# Designing a minibinder against a cupin type-2 domain-containing protein

Target sequence: MSKISLQAVKEFQTERFTKRILFQQNGGVTFALHFLPGQQLPVHKHPGSDVLVLIIDGEGTIILDGVEQKVQQEDVICCSGEDTFAFHNTGNREARLFVVLNKVPDESYARDI

Starting binder: HYSLAYVREIRRAARRALRLLQREIEELEALVGPNNYDVVVLEDYLRWLRAMFRGAGGNARTLEKVYEDAEWARERIRQLREALQ

Backbone model:
């Protein structure tokens, strides 16, 4: 059995967003992302995986396959890793995202940022 | 479904695309700095694509995907550099 508190990994930096790995098991990885107002996660993909995102708190804008949507606390987003994804903290508060990637190519991928 | 010759060809193409992507990310980093959001995300994406490449074996579809997605990232870098002009 494993447990980790999202509060225990919470970390914000002024120079860029942070990424903190929570779990890596059975080909999947989970991590938290932390954004101060104005910070963003530029467009990218995760080929071969599904992507699940929970907005832990805060708000912002996602761009999924080029389509913009506003998101807020407790929103859940599910998409294919073949889709392009971006996030921008367009709010005035800290934003935290919880992410699951269910099929990471190998175990050497996962790294804090 | 794919010949051995084709698999070797697409593997070579994917490996070259990954090498070029790495070089172009390094060039972008030199221009905009290591904390630039695009640099950070492109480095993470390169790690993802390299992991796919290492695990591909003789799977032509996976190798094709690595090639295509590396080229997608390289086009992103071209667009980012153009925007800096």
């Amino acid at each position: 059995m494993s447990k980790i508190s999202l509060q225990a990994v919470k970390e914000f930096q002024t120079e860029r967003f942070t990424k903190r790995i929570l779990f890596q098991q059975n080909g999947g990885v989970t991590f938290a992302l932390h954004f101060l107002p104005g910070q963003q996660l530029p467009v990218h993909k995760h080929p071969g995986s599904d992507v699940l995102v929970l907005i832990i708190d805060g708000e912002g804008t996602i761009i999924l396959d080029g389509v913009e949507q506003k998101v807020q606390q407790e929103d859940v987003i599910c998409c294919s890793g073949e889709d392009t994804f971006a996030f921008h903290n367009t709010g005035n508060r800290e934003a935290r995202l919880f992410v699951v990637l269910n099929k990471v190519p190998d175990e050497s991928y996962a790294r804090d940022i | 479904h794919y010949s051995l010759a084709y698999v070797r060809e697409i593997r070579r193409a994917a490996r070259r695309a990954l090498r070029l992507l790495q070089r172009e990310i390094e060039e972008l980093e030199a221009l905009v700095g290591p904390n630039n959001y695009d640099v950070v995300v492109l480095e993470d994406y390169l790690r993802w694509l390299r992991a796919m490449f290492r695990g591909a074996g003789g799977n032509a579809r996976t190798l094709e995907k690595v090639y295509e997605d590396a080229e997608w990232a390289r086009e992103r870098i071209r667009q980012l550099r153009e925007a800096l002009q």

Every structure and binding effect described here, however plausible, is computed rather than measured.

## R to L at position 47, K to L at position 65

Q: Binder R47 hydrogen-bonds to the backbone of target S108 and Y109, and binder K65 forms a salt bridge with target E82. What's the binding verdict on two leucines here?

A: Unfavorable: predicted binding is weaker, so the starting design remains the current lead. L47 touches only target R111, and L65 makes no lasting contact. Leucine's side chain cannot form polar bonds, which probably explains the loss.

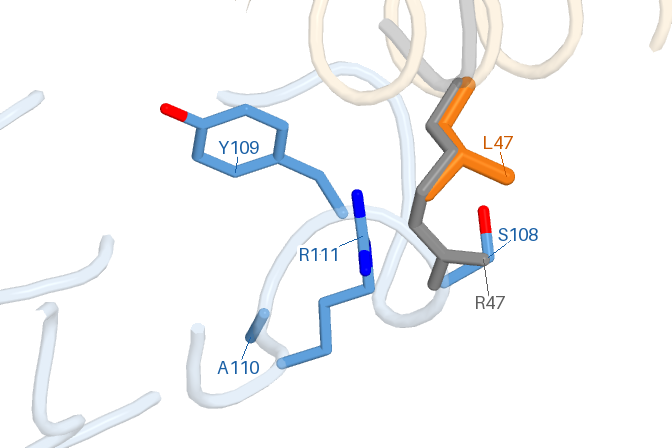
R to L at position 47, with the old side chain gray, the new one orange, and target S108, Y109 and R111 blue. Throughout, dashed lines are the polar contacts of just the one model drawn; a bond that most other predictions lack is treated as absent in the text.

## Y to K at position 45, R to W at position 47

Q: Binder Y45 rests against target K45 and P47, while binder R47 bonds to the target backbone. Do these replacements affect binding?

A: They seem to: predicted binding weakens greatly. No reliable bound arrangement emerges, so contacts cannot explain why.

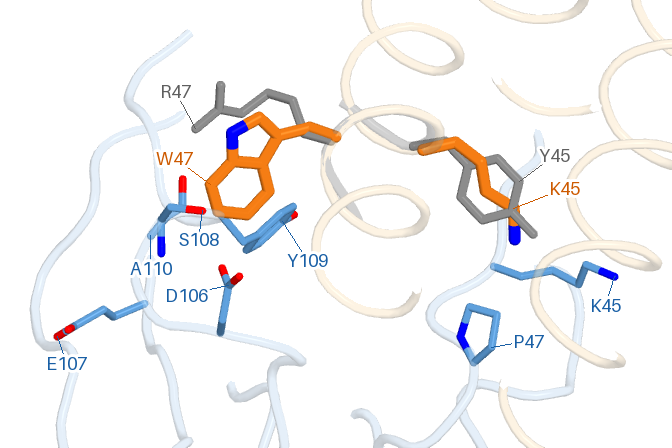
Y to K at position 45 and R to W at position 47, overlaid on the earlier pose near target K45, P47 and Y109.

## N to D at position 35, Y to M at position 45

Q: Binder N35, in a loop, hydrogen-bonds to target R16, and binder Y45 touches target K45 and P47. Do these replacements make the binder less effective?

A: No; it is predicted to be about equally effective, and neither is kept. D35 forms a salt bridge with target R16. M45 retains target K45 while binder L49 picks up target P47, perhaps compensating for the missing ring.

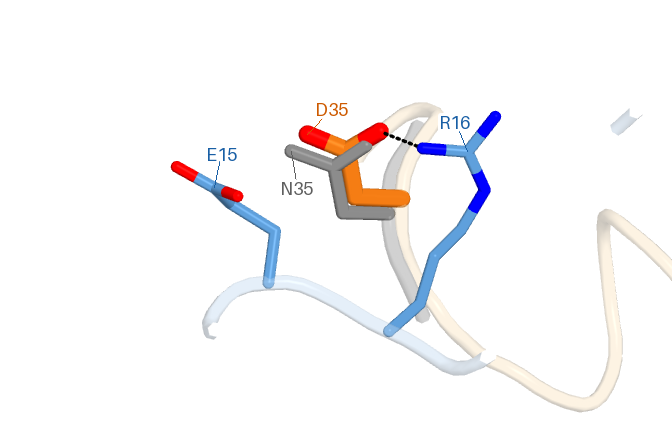
N to D at position 35, beside target E15 and R16.

## N to Y at position 35, R to Q at position 47

Q: Binder N35 touches target E15 and R16, and binder R47 reaches the backbone of target S108 and Y109. Would this variant outcompete the current lead?

A: No, it is predicted to lose badly. Y35 keeps its neighbors but drops the hydrogen bond, and Q47 touches only target R111. As with leucine at 47, losing the backbone bonds is a likely cost.

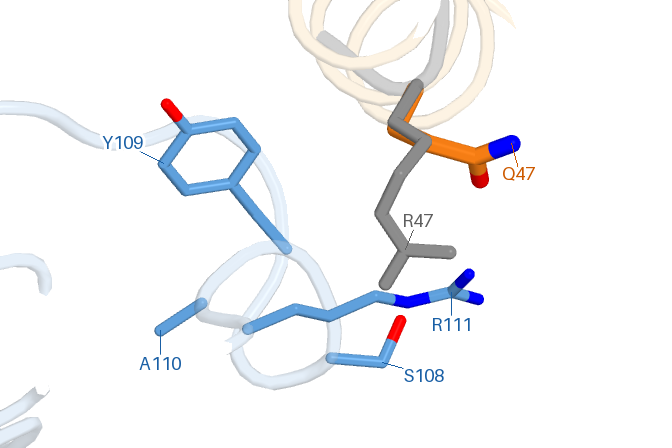
R to Q at position 47, beside target S108, Y109 and R111.

## D to L at position 44, D to E at position 69

Q: Binder D44 pairs with target K19 and hydrogen-bonds to target Y109, while binder D69 pairs with target K45. Do these replacements hurt or help?

A: They hurt predicted binding. E69 preserves its contacts, but L44 only grazes target K19, and binder R47 loses its bond to target Y109. Removing the acid at 44 is the likelier cause.

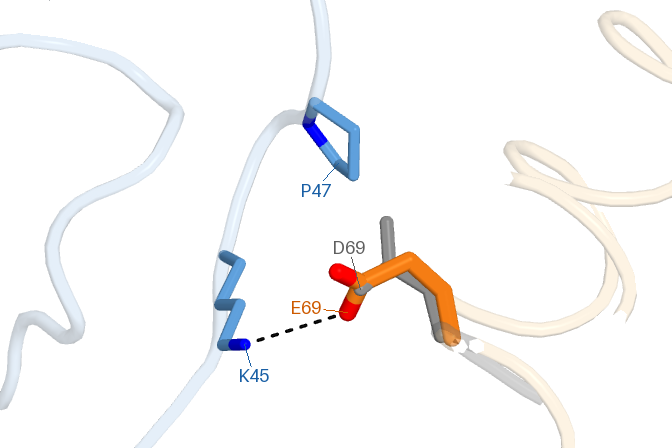
D to E at position 69, beside target K45 and P47.

## A to M at position 51

Q: Binder A51 lies against target P105 and D106. What's the verdict on methionine?

A: Indifferent: predicted binding hardly changes, and alanine stays. M51 also reaches target S108 and Y109, but binder R54 loses its bonds to target D106 and S108. The effects may cancel.

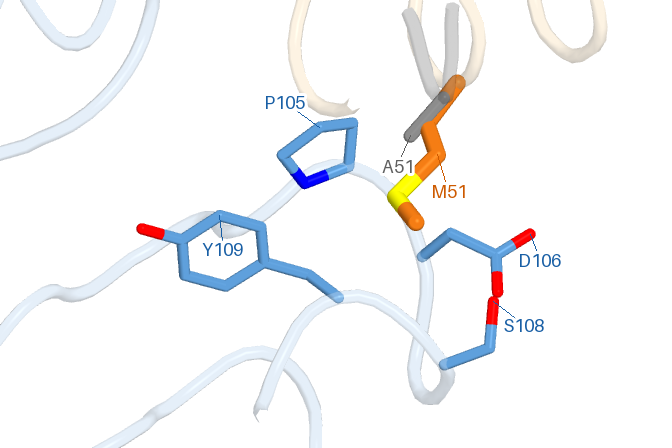
A to M at position 51, beside target P105, D106, S108 and Y109.

## Y to E at position 37

Q: Binder Y37, early in helix 2, contacts target R16, Q39, Q40 and P42. Does glutamate affect binding?

A: It seems to: predicted binding improves, and this variant becomes the current lead. E37 touches target F17, Q40 and P42 and hydrogen-bonds to the Q40 backbone. A carboxylate is a good acceptor for a backbone NH, which may suit this spot better than a bulky ring.

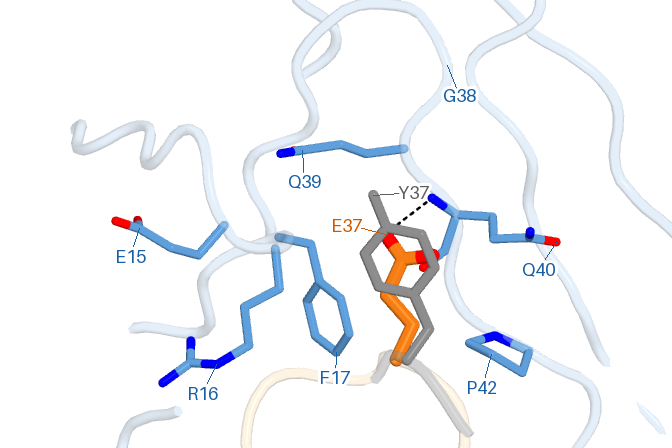
Y to E at position 37, among target R16, F17, Q39, Q40 and P42.

## D to M at position 44, M to Y at position 52

Q: Binder D44 bonds to target K19 and Y109, and binder M52 touches target P47 and P105. Do these replacements make the binder less effective?

A: Yes, much less effective in the prediction. Y52 keeps both prolines, but M44 touches only target I113, and binder R47 again loses its bond to target Y109. The missing salt bridge to K19 is again suspect.

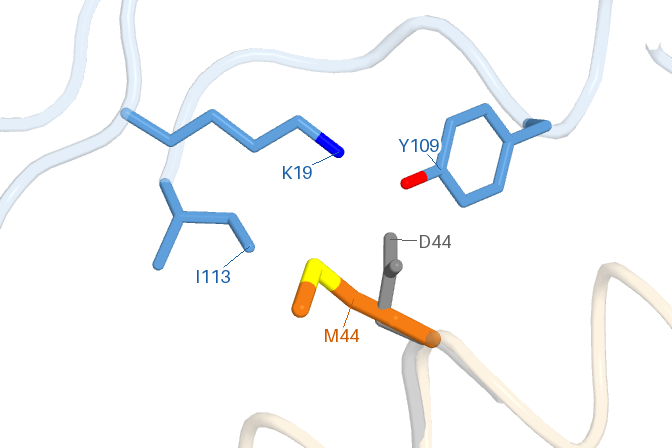
D to M at position 44, beside target K19, Y109 and I113.

## K to V at position 65, W to K at position 72

Q: On helix 3, binder K65 pairs with target E82, and binder W72 covers target V43, H44, K45 and T84. Would this variant outcompete the current lead?

A: No, it is expected to lose by a wide margin. It has no dependable placement on the target, so blaming the removed charge or aromatic surface is conjecture.

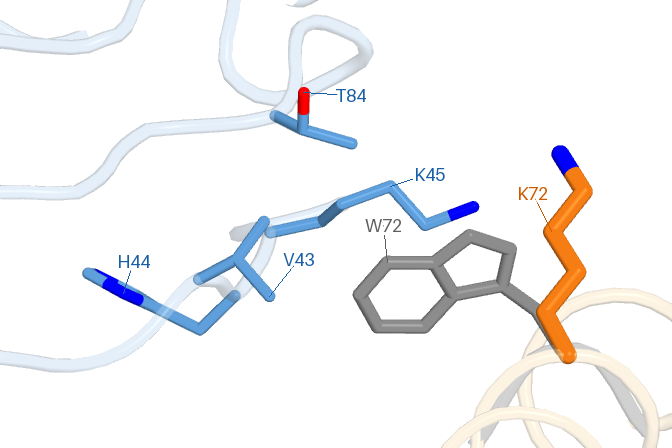
W to K at position 72, overlaid on the earlier pose near target V43, H44, K45 and T84.

## A to E at position 51, R to M at position 76

Q: Binder A51 sits against target P105 and D106, and binder R76 against target V43. Do these replacements hurt or help?

A: They hurt predicted binding severely. E51 finds no stable partner, M76 only brushes target V43, and binder N35 loses its contacts. Repulsion between E51 and target D106 may contribute, though neither replacement is tested alone.

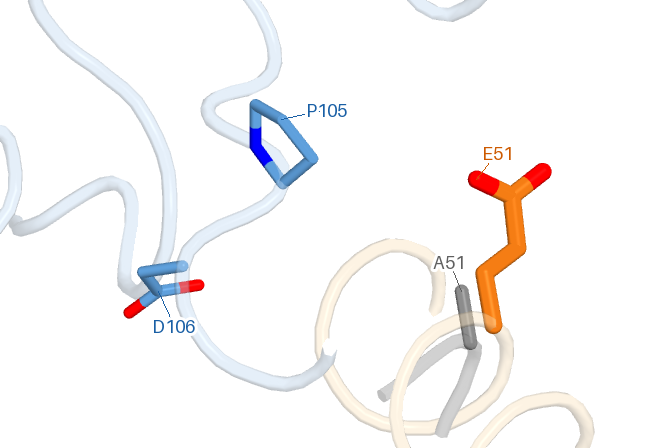
A to E at position 51, beside target P105 and D106.

## A to V at position 51, D to Q at position 69

Q: Binder A51 touches target P105 and D106. Binder D69 pairs with target K45 but lies near the like-charged target E82. What's the verdict on this pair?

A: Indifferent: predicted binding is about the same, and neither is kept. V51 adds target Y109, and Q69 hydrogen-bonds to target K45. Binder R54 loses its salt bridge to target D106, possibly offsetting any gain.

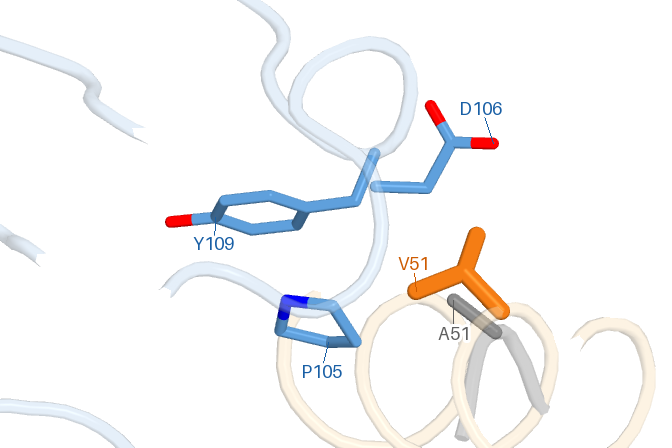
A to V at position 51, beside target P105, D106 and Y109.

## A to T at position 51, D to P at position 69

Q: Binder A51 meets target P105 and D106, and binder D69 meets target K45 and P47. Do these replacements affect binding?

A: They seem to: modelled binding weakens sharply. T51 keeps alanine's contacts, while P69 loses target K45. Proline lacks a backbone NH and may also distort helix 3.

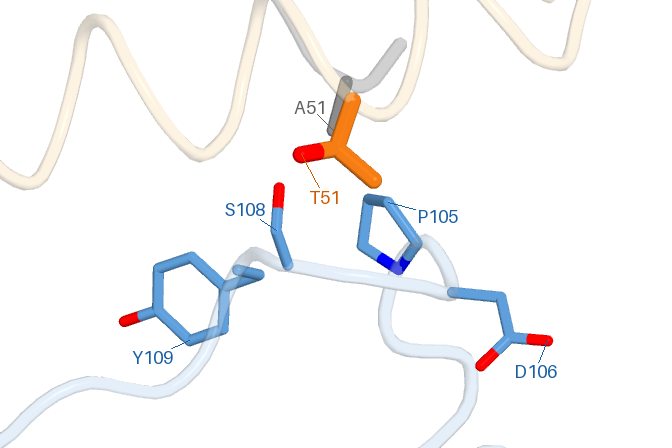
A to T at position 51, near target P105, D106, S108 and Y109.

## E to M at position 37, V to A at position 40

Q: Binder E37 bonds to the backbone of target Q40, and binder V40 nestles against target R16, F17 and I113. Is this variant less effective?

A: Yes, it is predicted to bind less well. M37 makes packing contacts but no hydrogen bond, and the smaller A40 loses target F17 and scarcely reaches the other two. Either loss could be responsible.

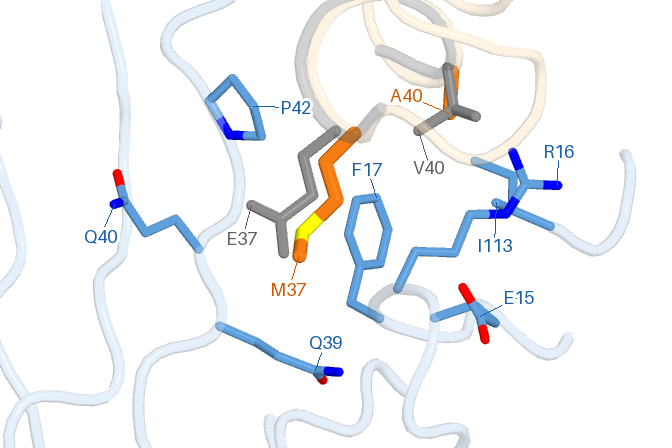
E to M at position 37 and V to A at position 40, near target R16, F17, Q40 and I113.

## D to N at position 38, D to N at position 69

Q: Binder D38 touches target P42, and binder D69 pairs with target K45 close to target E82. Would this variant outcompete the current lead?

A: Yes, it is predicted to, and both replacements carry forward. N38 still touches P42, while N69 hydrogen-bonds to target K45 without placing a negative charge near E82. Relieved repulsion may help, but the variant with neutral Q69 shows no gain, so side-chain length or N38 may matter too.

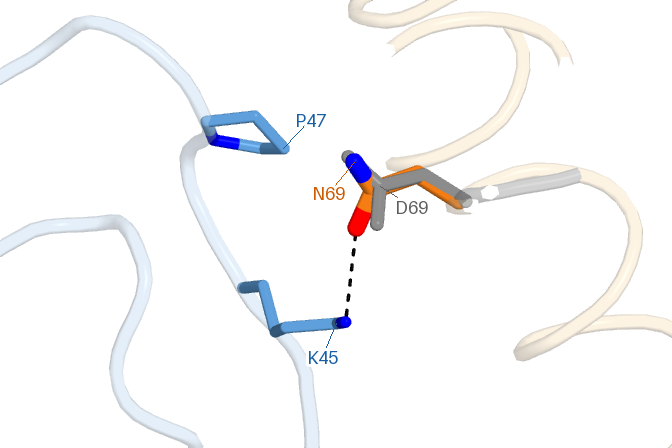
D to N at position 69, beside target K45 and P47.

## Y to M at position 45, W to Y at position 48

Q: Binder Y45 touches target K45 and P47. Binder W48 sits among target H46, P47, S49, L101, V104, P105 and Y109, bonding to the P47 backbone. Do these replacements hurt or help?

A: They help predicted binding, and both join the current lead. Y48 gives up target S49 and L101 but bonds to the backbone of both H46 and P47. M45 only skims target K45, and binder D44 loses target Y109. Since the earlier M45 variant shows no gain, tyrosine's extra bond is a plausible, though unisolated, cause.

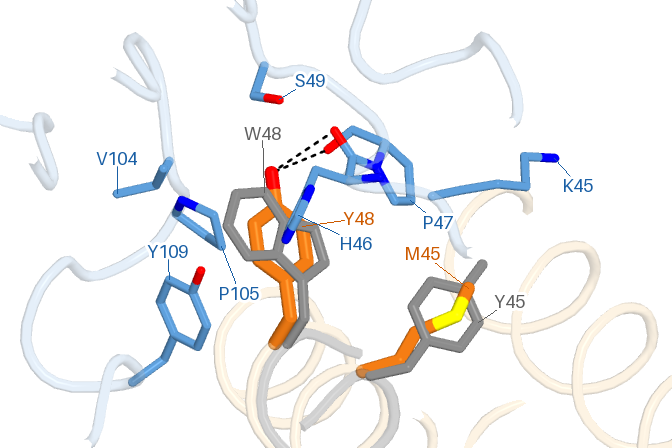
Y to M at position 45 and W to Y at position 48, among target K45, H46, P47, P105 and Y109.

## N to Q at position 38

Q: Binder N38 rests on target P42. What's the verdict on glutamine?

A: Indifferent: no real change is predicted, and asparagine stays. Q38 touches the same proline, so its extra length apparently adds little.

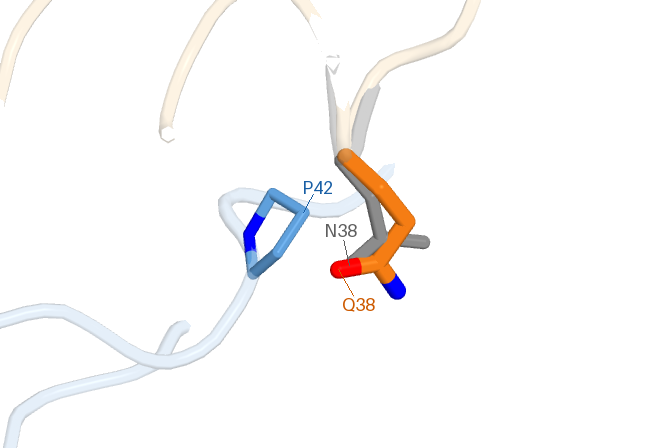
N to Q at position 38, beside target P42.

## What this target wants from a binder

The best design carries E37, N38, M45, Y48 and N69, and is predicted to bind far better than the start.

Final binder: HYSLAYVREIRRAARRALRLLQREIEELEALVGPNNENVVVLEDMLRYLRAMFRGAGGNARTLEKVYENAEWARERIRQLREALQ

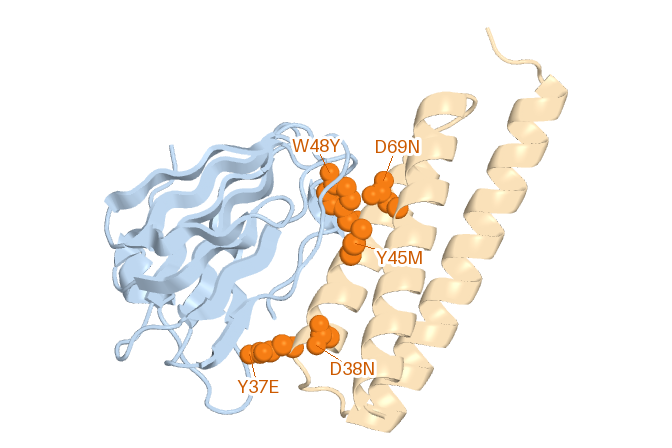
The final complex, with the target pale blue, the binder pale orange and the replaced side chains as orange spheres.

The predictions favor helix 2 side chains that hydrogen-bond to the target backbone: glutamate at 37 for target Q40, arginine at 47 for target Y109, and tyrosine at 48 for target H46 and P47. They also favor aspartate at 44 facing target K19. Binder V40 and V41 supply nonpolar packing against target F17, as binder M52 does against target P47 and P105.

On helix 3, the favored design has lysine at 65 opposite target E82, a short neutral amide at 69 for target K45, and binder W72 and R76 against target V43. Elsewhere, position 38 accepts either amide, and 51 tolerates alanine, valine or methionine.

The predictions disfavor variants that put a nonpolar residue at 44, an acid at 51 or proline at 69, shrink binder V40, or replace binder R47, K65, W72 or R76. Each of these warnings comes from paired replacements, so the cost of any one remains uncertain.